The surface this antibody covers on the large ribosomal subunit protein uL24 from Methanomicrobiales is a patch of strands and loops with a helix at one edge. Acidic and basic side chains mingle there with a few hydrophobic ones.

Target sequence: MVRIVSKQPRKQRKARYNAPNHTRGRFLSAALSPELRGKYNSRRTRVVKGDTVKVLRGDFAGDEGVVDAVDMKACRLVVHGVMVTKADGTEVPRPVDPSNVQITKLNLKDKLREERLGGGA

Starting antibody Fv: VH: QVQLVESGAEVKKPGSSVKVSCKASGGTFRDYAISWVRQAPGQGPEWMGGIDIFYGKAKYAPKFQGRVTITADDFAGTVYMELSSLRSEDTAMYYCAKAQTSNYYYGLGVWGKGTTVTVSS VL: QSVLTQPPSVSAAPGQKVTISCSGSSSNIELMYVSWYQQLPGTAPKLLIYDDDERPSGIPDRFSGSKSGTSATLGITGLQTGDEADYYCGTADYSGRLYQVFGGGTKLTVL

Predicted starting complex, target first:
């Protein structure tokens, strides 16, 4: 995942329409499960590779899997096991919109992520 | 407060099928995630599959994919597990169990007493 | 072979401390929550630890869970004769579609 760190704010505002930016990062946020909301006192966070998500809405509602990839340009998640079957019987991934998923397990290999979340205790 | 009661013990012949029920009481059934776990004599538990009641979707361990079907009747507050093509190796105690949290992958907090399925000729 | 490996048995005297290990892989323990279960003879398993280190209501704090890398550990202090049981670790595996796996179990003997 790419994170856009704050820079010179006013000059960076115009650049964000033409490049990956934190606006796209906001579209990669997903709701936390009730259990995680209680533990971290937060309702949402940016999804990262390795998070486990449950799809809440759409054709794949109820499916759960580990995030294999985060597509910053399309603002979509590739979730392990969320697939469509083509006419020839092969399965291909179906990317999902982060607004339609709930994080059920956080990938906390990045210790800073947990510190940022746990600070709201 | 949540209680799970499996149907009675069964004796079956090889090649037949068995369908075990699990009646849930207490709480809000629609919010449950229910697993089926079996345990052969002298062995550890083995997760067969689970169902998220709200979505009505079941998932299965790879070993049981194709032989097990898990369904739920929301009105009756009951989950069913059907295991087909029985073999002597399927002789075990069968438990239903409710997830501790919102899904069945991360801990099973409430267990039924279990029911025995014996497969013999 | 279990996806999760536990020692077949451990023993310790009343009042002592024991640990039970559970070895997995990068497709399970490393990233996914670990749970621990106690099974007394003739009973269903009972959840002791979930989410790596959380105790359900009613589980005394002498039971603890921890995790490092691909390995998890159940700690039991102040051993009592009533702790003599089989202990199982559990987690999710995501090498394919998500499914739950259990360790083969550890018999705890309190001498």
């Amino acid at each position: 995942m790419v994170r856009i760190v704050s820079k010179q704010p006013r000059k960076q505002r115009k650049a964000r329409y033409n490049a990956p930016n934190h606006t796209r990062g906001r579209f990669l946020s997903a709701a936390l499960s009730p259990e995680l909301r209680g533990k971290y006192n937060s309702r949402r966070t940016r999804v990262v590779k390795g998070d486990t998500v449950k799809v809440l809405r759409g054709d794949f509602a109820g499916d759960e899997g580990v995030v294999d990839a985060v597509d910053m340009k399309a603002c979509r998640l590739v979730v392990h096991g969320v697939m469509v079957t083509k006419a020839d019987g092969t399965e291909v991934p179906r990317p999902v919109d982060p607004s339609n998923v709930q994080i059920t397990k956080l990938n906390l290999k990045d210790k800073l992520r947990e510190e940022r979340l746990g600070g709201g205790a | 407060q949540v209680q799970l009661v499996e149907s009675g013990a069964e004796v079956k012949k090889p090649g037949s099928s068995v369908k075990v029920s699990c009646k849930a009481s207490g709480g809000t059934f629609r919010d449950y995630a229910i697993s089926w776990v079996r345990q052969a004599p002298g062995q550890g538990p083995e997760w067969m599959g689970g169902i998220d009641i709200f979505y009505g979707k079941a998932k299965y361990a790879p070993k049981f994919q194709g032989r097990v079907t898990i369904t739920a009747d929301d009105f009756a507050g009951t989950v069913y597990m059907e295991l087909s093509s029985l073999r002597s190796e399927d002789t075990a105690m069968y438990y239903c169990a409710k997830a501790q949290t919102s899904n069945y992958y991360y801990g099973l907090g409430v267990w039924g007493k279990g029911t025995t399925v014996t497969v013999s000729s | 072979q279990s996806v999760l490996t536990q020692p077949p048995s451990v023993s310790a005297a009343p009042g002592q401390k024991v640990t039970i290990s559970c070895s997995g892989s990068s497709s399970n323990i490393e990233l996914m929550y670990v749970s621990w279960y106690q099974q007394l003879p003739g009973t269903a398993p009972k959840l002791l630890i979930y989410d790596d280190d959380e105790r359900p209501s009613g589980i005394p704090d002498r039971f603890s869970g921890s995790k490092s890398g691909t390995s998890a550990t159940l700690g039991i202090t102040g051993l009592q004769t009533g702790d003599e049981a089989d202990y199982y670790c559990g987690t999710a595996d995501y090498s394919g579609r998500l499914y739950q796996v259990f360790g083969g179990g550890t018999k705890l003997t309190v001498l």

Every structure and every verdict on binding here comes from computation, not experiment. Numbering runs sequentially along each chain; antibody residues are marked VH or VL, and unmarked residues belong to the target.

Trial 1. How does the starting design respond to VH Asn103Gln with VL Glu30Gly, Leu31Met and Arg97Ile?

Result: The set is predicted to be strongly deleterious. Originally, VH Asn103 in CDR-H3 hydrogen-bonds to Glu64, VL Glu30 in CDR-L1 forms a salt bridge with Lys109, VL Arg97 in CDR-L3 bonds to the Gly81 backbone, and VL Leu31 only grazes the target. Glycine and isoleucine cannot supply those polar side-chain contacts, a plausible cost, though the variant has no reliable pose to inspect.

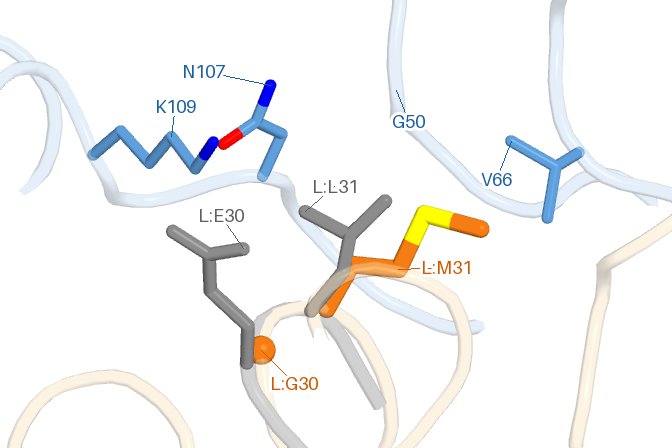
VL Leu31Met and Glu30Gly are overlaid on the earlier pose near Gly50, Val66, Asn107 and Lys109, with old side chains gray, new ones orange and target residues blue. Dashes in these pictures mark polar contacts in a single prediction; only those that persist from model to model count as bonds in the text.

Trial 2. What follows from VL Tyr33Phe and Tyr99His?

Result: The prediction is strongly deleterious, and the antibody's placement becomes uncertain. VL Tyr33 in CDR-L1 had rested against Lys105, while VL Tyr99 had no lasting target contact. Phenylalanine keeps the ring, so the contacts do not explain this loss.

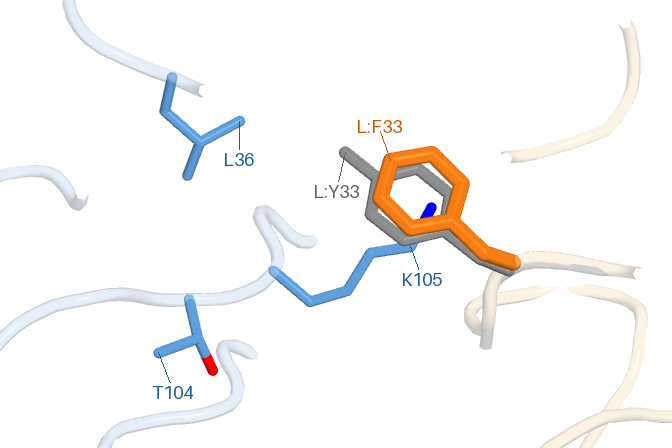
VL Tyr33Phe is shown with Leu36, Thr104 and Lys105.

Trial 3. What about VH Ser102Ile with VL Gly96Trp?

Result: This pair is predicted to be strongly deleterious. In the starting design, VH Ser102 in CDR-H3 hydrogen-bonds through its backbone to Glu35 and Lys54, and through its hydroxyl to Glu35. The VL Gly96 backbone bonds to His80. Bulky replacements may hinder such close approaches, but no dependable structure emerges.

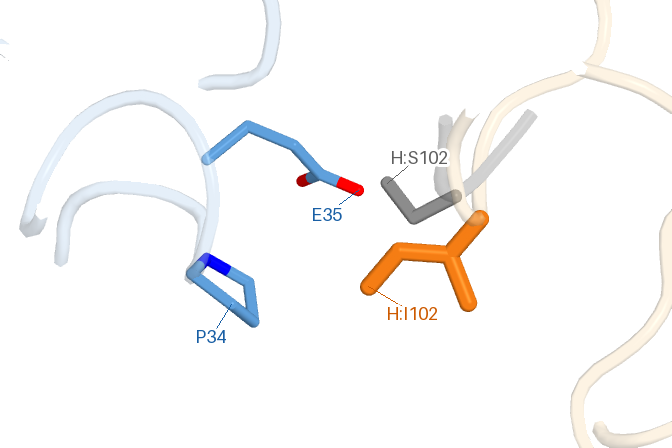
VH Ser102Ile is overlaid on the earlier pose beside Pro34 and Glu35.

Trial 4. How do VL Gly96Asp and Leu98Trp fare in CDR-L3?

Result: They are predicted to be strongly deleterious, leaving the binding mode unresolved. VL Leu98 had lain against Glu64, alongside the bond from VL Gly96 to His80. Tryptophan may crowd this spot, and aspartate may be unwelcome near an acidic residue.

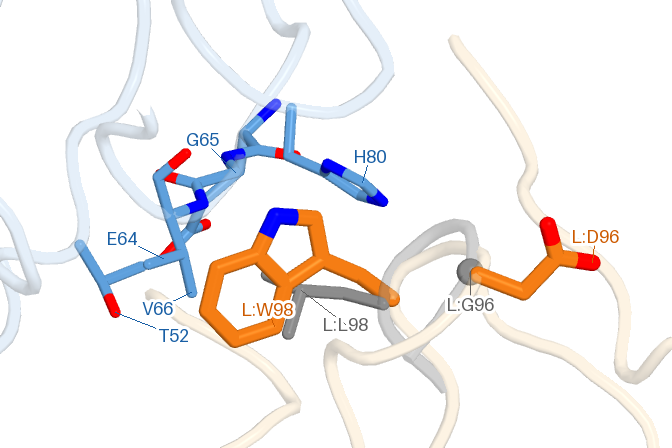
VL Leu98Trp and Gly96Asp are overlaid on the earlier pose near Glu64, Val66 and His80.

Trial 5. What happens with VH Tyr55Phe and Asn103Ser?

Result: The pair is predicted to be strongly beneficial, and both edits carry forward into the best design so far. VH Phe55 in CDR-H2 covers Leu56, Ala61 and Gly62 as tyrosine did, and VH Ser103 keeps the hydrogen bond to Glu64. A ring without a hydroxyl may suit that nonpolar patch, and a shorter donor may fit more easily, but neither edit can be credited alone.

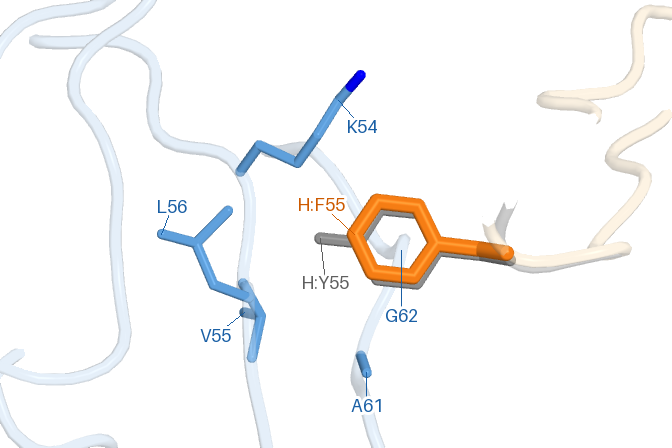
VH Tyr55Phe is shown with Leu56, Ala61 and Gly62.

Trial 6. How does this design take VH Phe55Asn and Ser102Asn with VL Glu54Leu and Arg97Met?

Result: A strongly deleterious effect is predicted, without a trustworthy pose. The edits remove the charges behind two salt bridges, from VL Glu54 in CDR-L2 to Lys39 and from VL Arg97 to its current partner, Glu91. They also remove the VH Phe55 ring and enlarge backbone-bonded VH Ser102, any of which could matter.

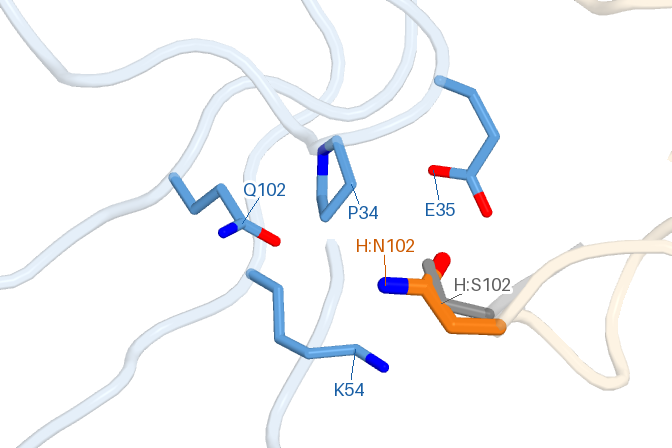
VH Ser102Asn is overlaid on the earlier pose near Pro34, Glu35, Lys54 and Gln102.

Trial 7. What comes of VH Phe55Tyr, Thr101Lys and Ser103His with VL Tyr94Thr?

Result: Together they are predicted to be strongly deleterious. VH Tyr55 still meets Ala61 and Gly62, exchanging Leu56 for Lys54. VL Thr94 keeps Val66 but loses a backbone bond to His80. VH Lys101 merely brushes Glu35, where threonine packed, and VH His103 drops the Glu64 bond. VH Ser102 also loses both backbone bonds and VH Tyr105 its Glu64 packing, suggesting that larger side chains displace CDR-H3.

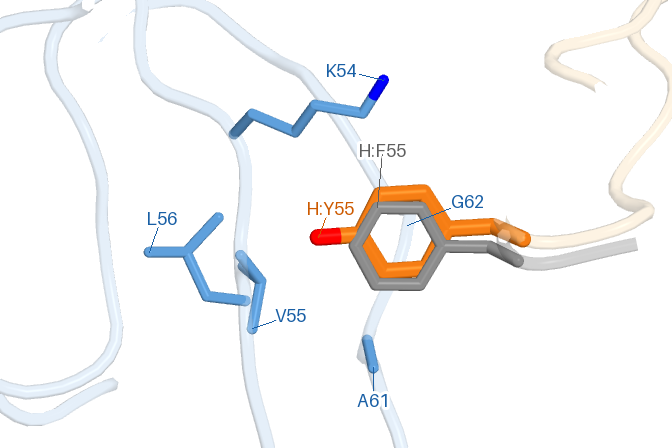
VH Phe55Tyr is shown with Lys54, Leu56, Ala61 and Gly62.

Trial 8. What if VH Ser102Ala joins VL Tyr33Gln, Tyr94Trp and Leu98Ile?

Result: The combination is predicted to be strongly deleterious. It reshapes VL side chains that had met Lys105, Val66 and Glu64, respectively, and removes the VH Ser102 hydroxyl. Disturbed packing is plausible, although the new contacts cannot be assigned.

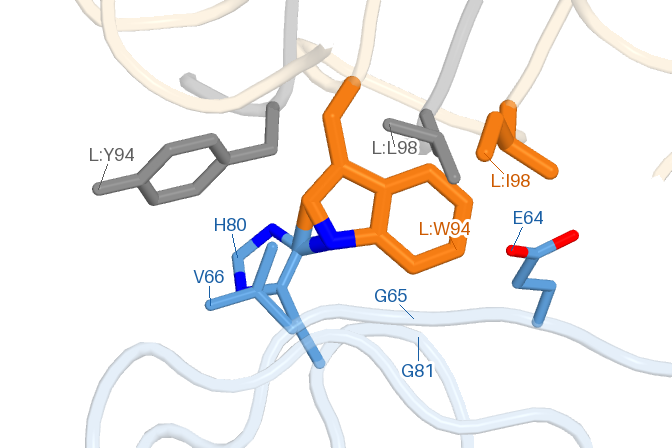
VL Tyr94Trp and Leu98Ile are shown with Glu64, Val66 and His80.

Trial 9. What do the neighboring edits VL Tyr94Asn and Ser95Leu do?

Result: They are predicted to be strongly deleterious, and no convincing complex is modelled. VL Tyr94 had covered Val66, whereas VL Ser95 only skimmed His80. Small, polar asparagine is probably a poor partner for valine, though the leucine may contribute.

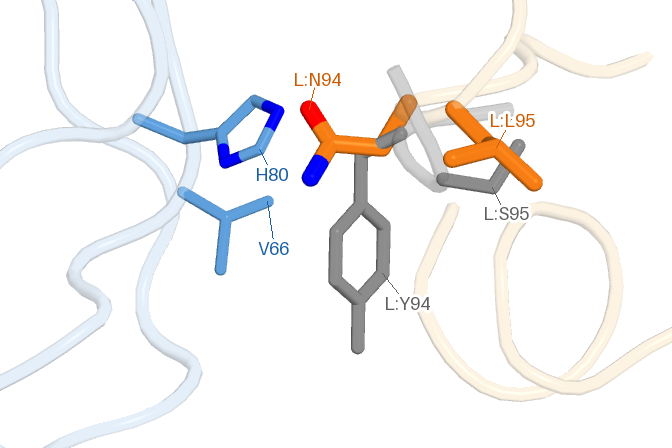
VL Tyr94Asn and Ser95Leu are shown with Val66 and His80.

Trial 10. How about VH Thr101Ser, Ser103Leu and Tyr105Lys with VL Leu98Glu?

Result: The predicted effect is strongly deleterious, with the pose in doubt. VH Thr101 had touched Glu35, and the other three had converged on Glu64. Leucine cannot replace serine's hydrogen bond, and the new glutamate may repel Glu64.

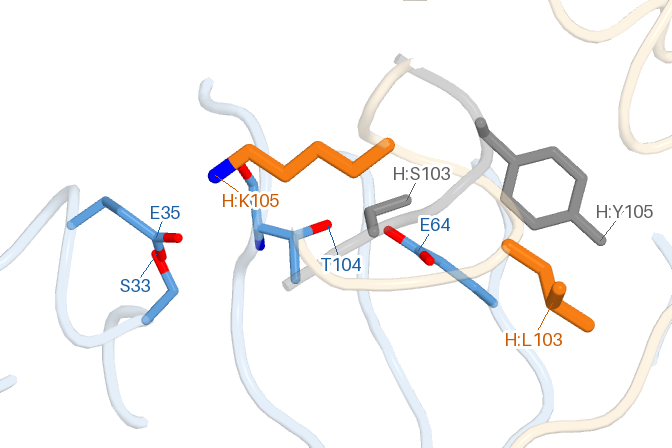
VH Tyr105Lys and Ser103Leu are shown with Ser33, Glu35, Glu64 and Thr104.

Trial 11. Where do VH Ser103Ala and Tyr106Glu with VL Leu31Asp and Tyr33Arg lead?

Result: This variant is predicted to be strongly deleterious and cannot be placed reliably. VH Tyr106 had made only glancing contacts, but VL Leu31 had nestled against Gly50, Val66 and Asn107. Putting a charge there, setting arginine beside Lys105, or removing the hydroxyl that bonds to Glu64 could each hurt.

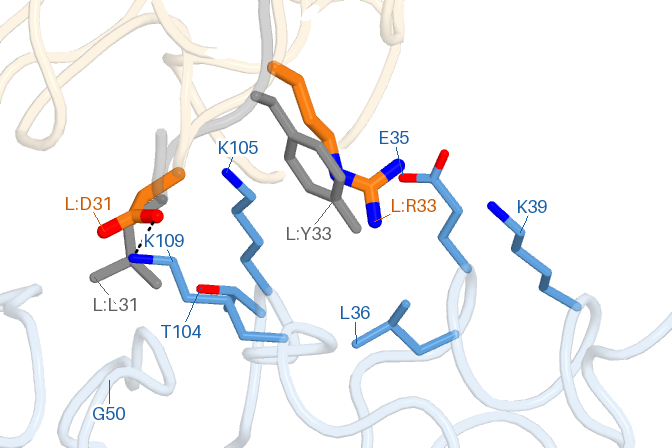
VL Leu31Asp and Tyr33Arg are shown with Lys39, Gly50, Lys105 and Lys109.

Trial 12. What is the effect of VH Lys59Arg and Tyr106Ala with VL Tyr94Met and Gly96Thr?

Result: The set is predicted to be beneficial, so all four edits join the best design so far. VH Arg59 in CDR-H2 preserves a salt bridge to Asp63, and flexible, nonpolar VL Met94 still covers Val66. VH Ala106 and VL Thr96 make no persistent contact. Both backbone bonds to His80 disappear, as does some packing by VL Leu31, Met32 and Leu98.

In exchange, VH Ser103 gains contact with Thr104, VH Tyr104 a backbone bond to Glu64, and VH Tyr105 contact with Thr52. Removing the bulky VH Tyr106 may let CDR-H3 settle closer, but that edit is not isolated.

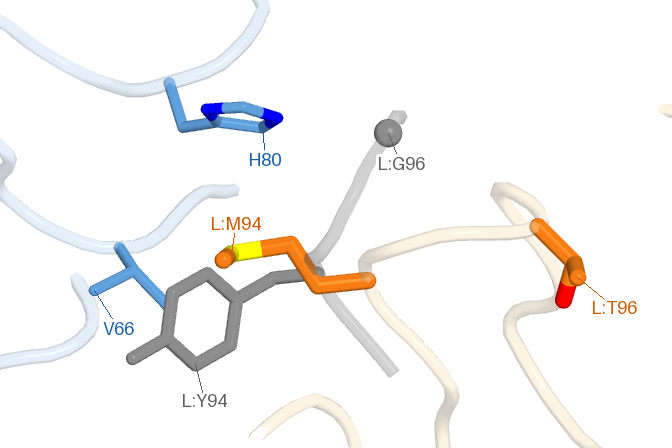
VL Tyr94Met and Gly96Thr are shown with Val66 and His80.

Trial 13. How does the updated design respond to VH Asp52Trp and Phe55Ser?

Result: These CDR-H2 edits are predicted to be deleterious. VH Asp52, initially salt-bridged to Lys54, by now only grazes it, and tryptophan only grazes Gly62. VH Ser55 loses Leu56 and scarcely reaches Ala61 and Gly62, while VH Lys57 stops packing against Gly62. Serine seems too small and polar to replace the ring.

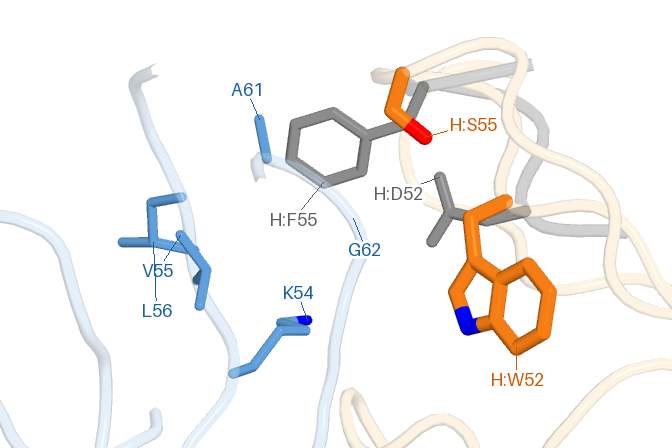
VH Phe55Ser and Asp52Trp are shown with Lys54, Leu56, Ala61 and Gly62.

Trial 14. What happens with VH Tyr105Thr and VL Tyr33Thr?

Result: The prediction is strongly deleterious, with no clear binding arrangement. VH Tyr105 had lain across Thr52 and Glu64 and bonded to the Glu64 backbone, while VL Tyr33 had met Lys105. Threonine keeps a hydroxyl but probably lacks the necessary reach and flat surface.

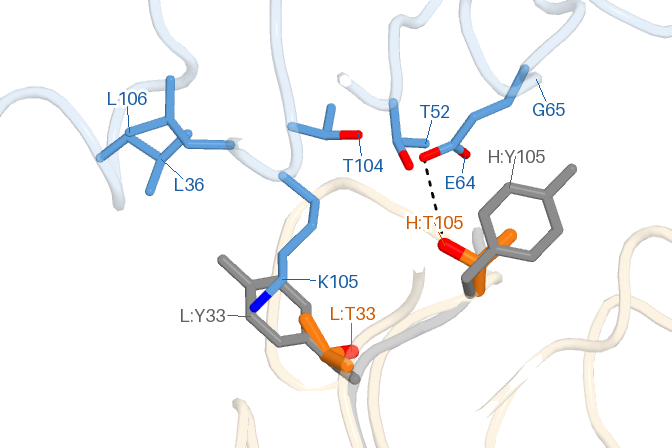
VH Tyr105Thr and VL Tyr33Thr are shown with Thr52, Glu64 and Lys105.

Trial 15. What does VH Ser102Ile do alongside VL Leu31Ile?

Result: The pair is predicted to be deleterious. VL Ile31 retains a backbone bond to Lys105, and VH Ile102 retains one to Lys54 but loses both bonds to Glu35. Losing that hold on the helix is the likeliest cause.

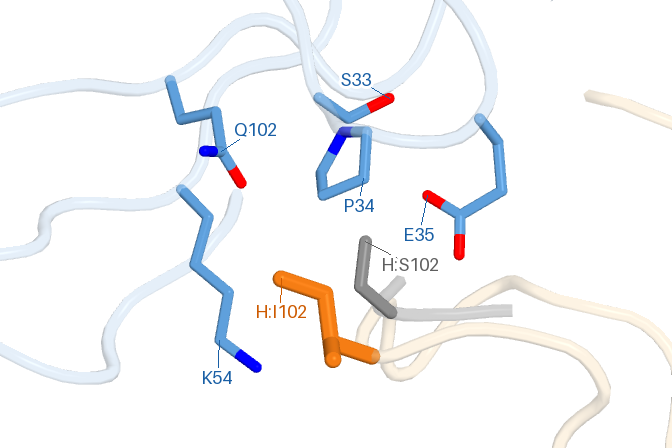
VH Ser102Ile is shown with Pro34, Glu35 and Lys54.

The best design overall comes from trial 12 and is predicted to be far better than the start, with moderate confidence in its modelled interface. It carries VH Tyr55Phe, Lys59Arg, Asn103Ser and Tyr106Ala, plus VL Tyr94Met and Gly96Thr.

Final design: VH: QVQLVESGAEVKKPGSSVKVSCKASGGTFRDYAISWVRQAPGQGPEWMGGIDIFFGKARYAPKFQGRVTITADDFAGTVYMELSSLRSEDTAMYYCAKAQTSSYYAGLGVWGKGTTVTVSS VL: QSVLTQPPSVSAAPGQKVTISCSGSSSNIELMYVSWYQQLPGTAPKLLIYDDDERPSGIPDRFSGSKSGTSATLGITGLQTGDEADYYCGTADMSTRLYQVFGGGTKLTVL

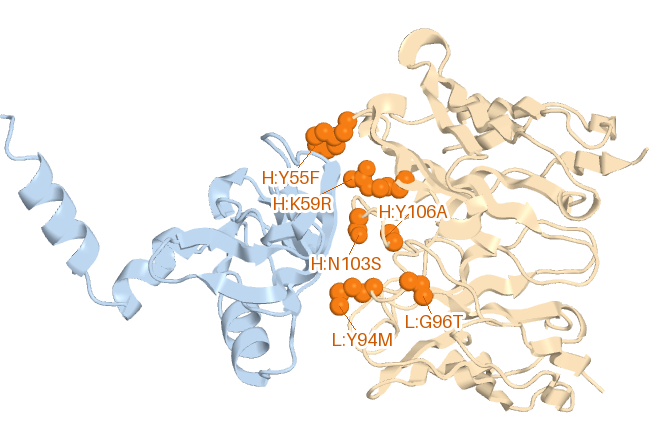
The final complex shows the target in pale blue and the binder in pale orange, with side chains changed from the start as orange spheres.

Because edits always come in groups, the preferences at single positions are inferences. The predictions favor a close-fitting CDR-H3, with small, hydroxyl-bearing VH Thr101, Ser102 and Ser103 against Glu35, Lys54 and Glu64, followed by aromatic VH Tyr104 and Tyr105 around Glu64. They also favor a ring at VH 55 over Leu56, Ala61 and Gly62, tyrosine at VL 33 against Lys105, and methionine or tyrosine at VL 94 on Val66. Complementary charges complete the site: VH Lys57 and Arg59 face Asp63, VL Glu30 faces Lys109, and VL Glu54 faces Lys39. The predictions disfavor combinations that enlarge VH 101 to 103, swap the packing rings for small polar side chains, remove these salt bridges, or put charges where hydrophobic side chains pack.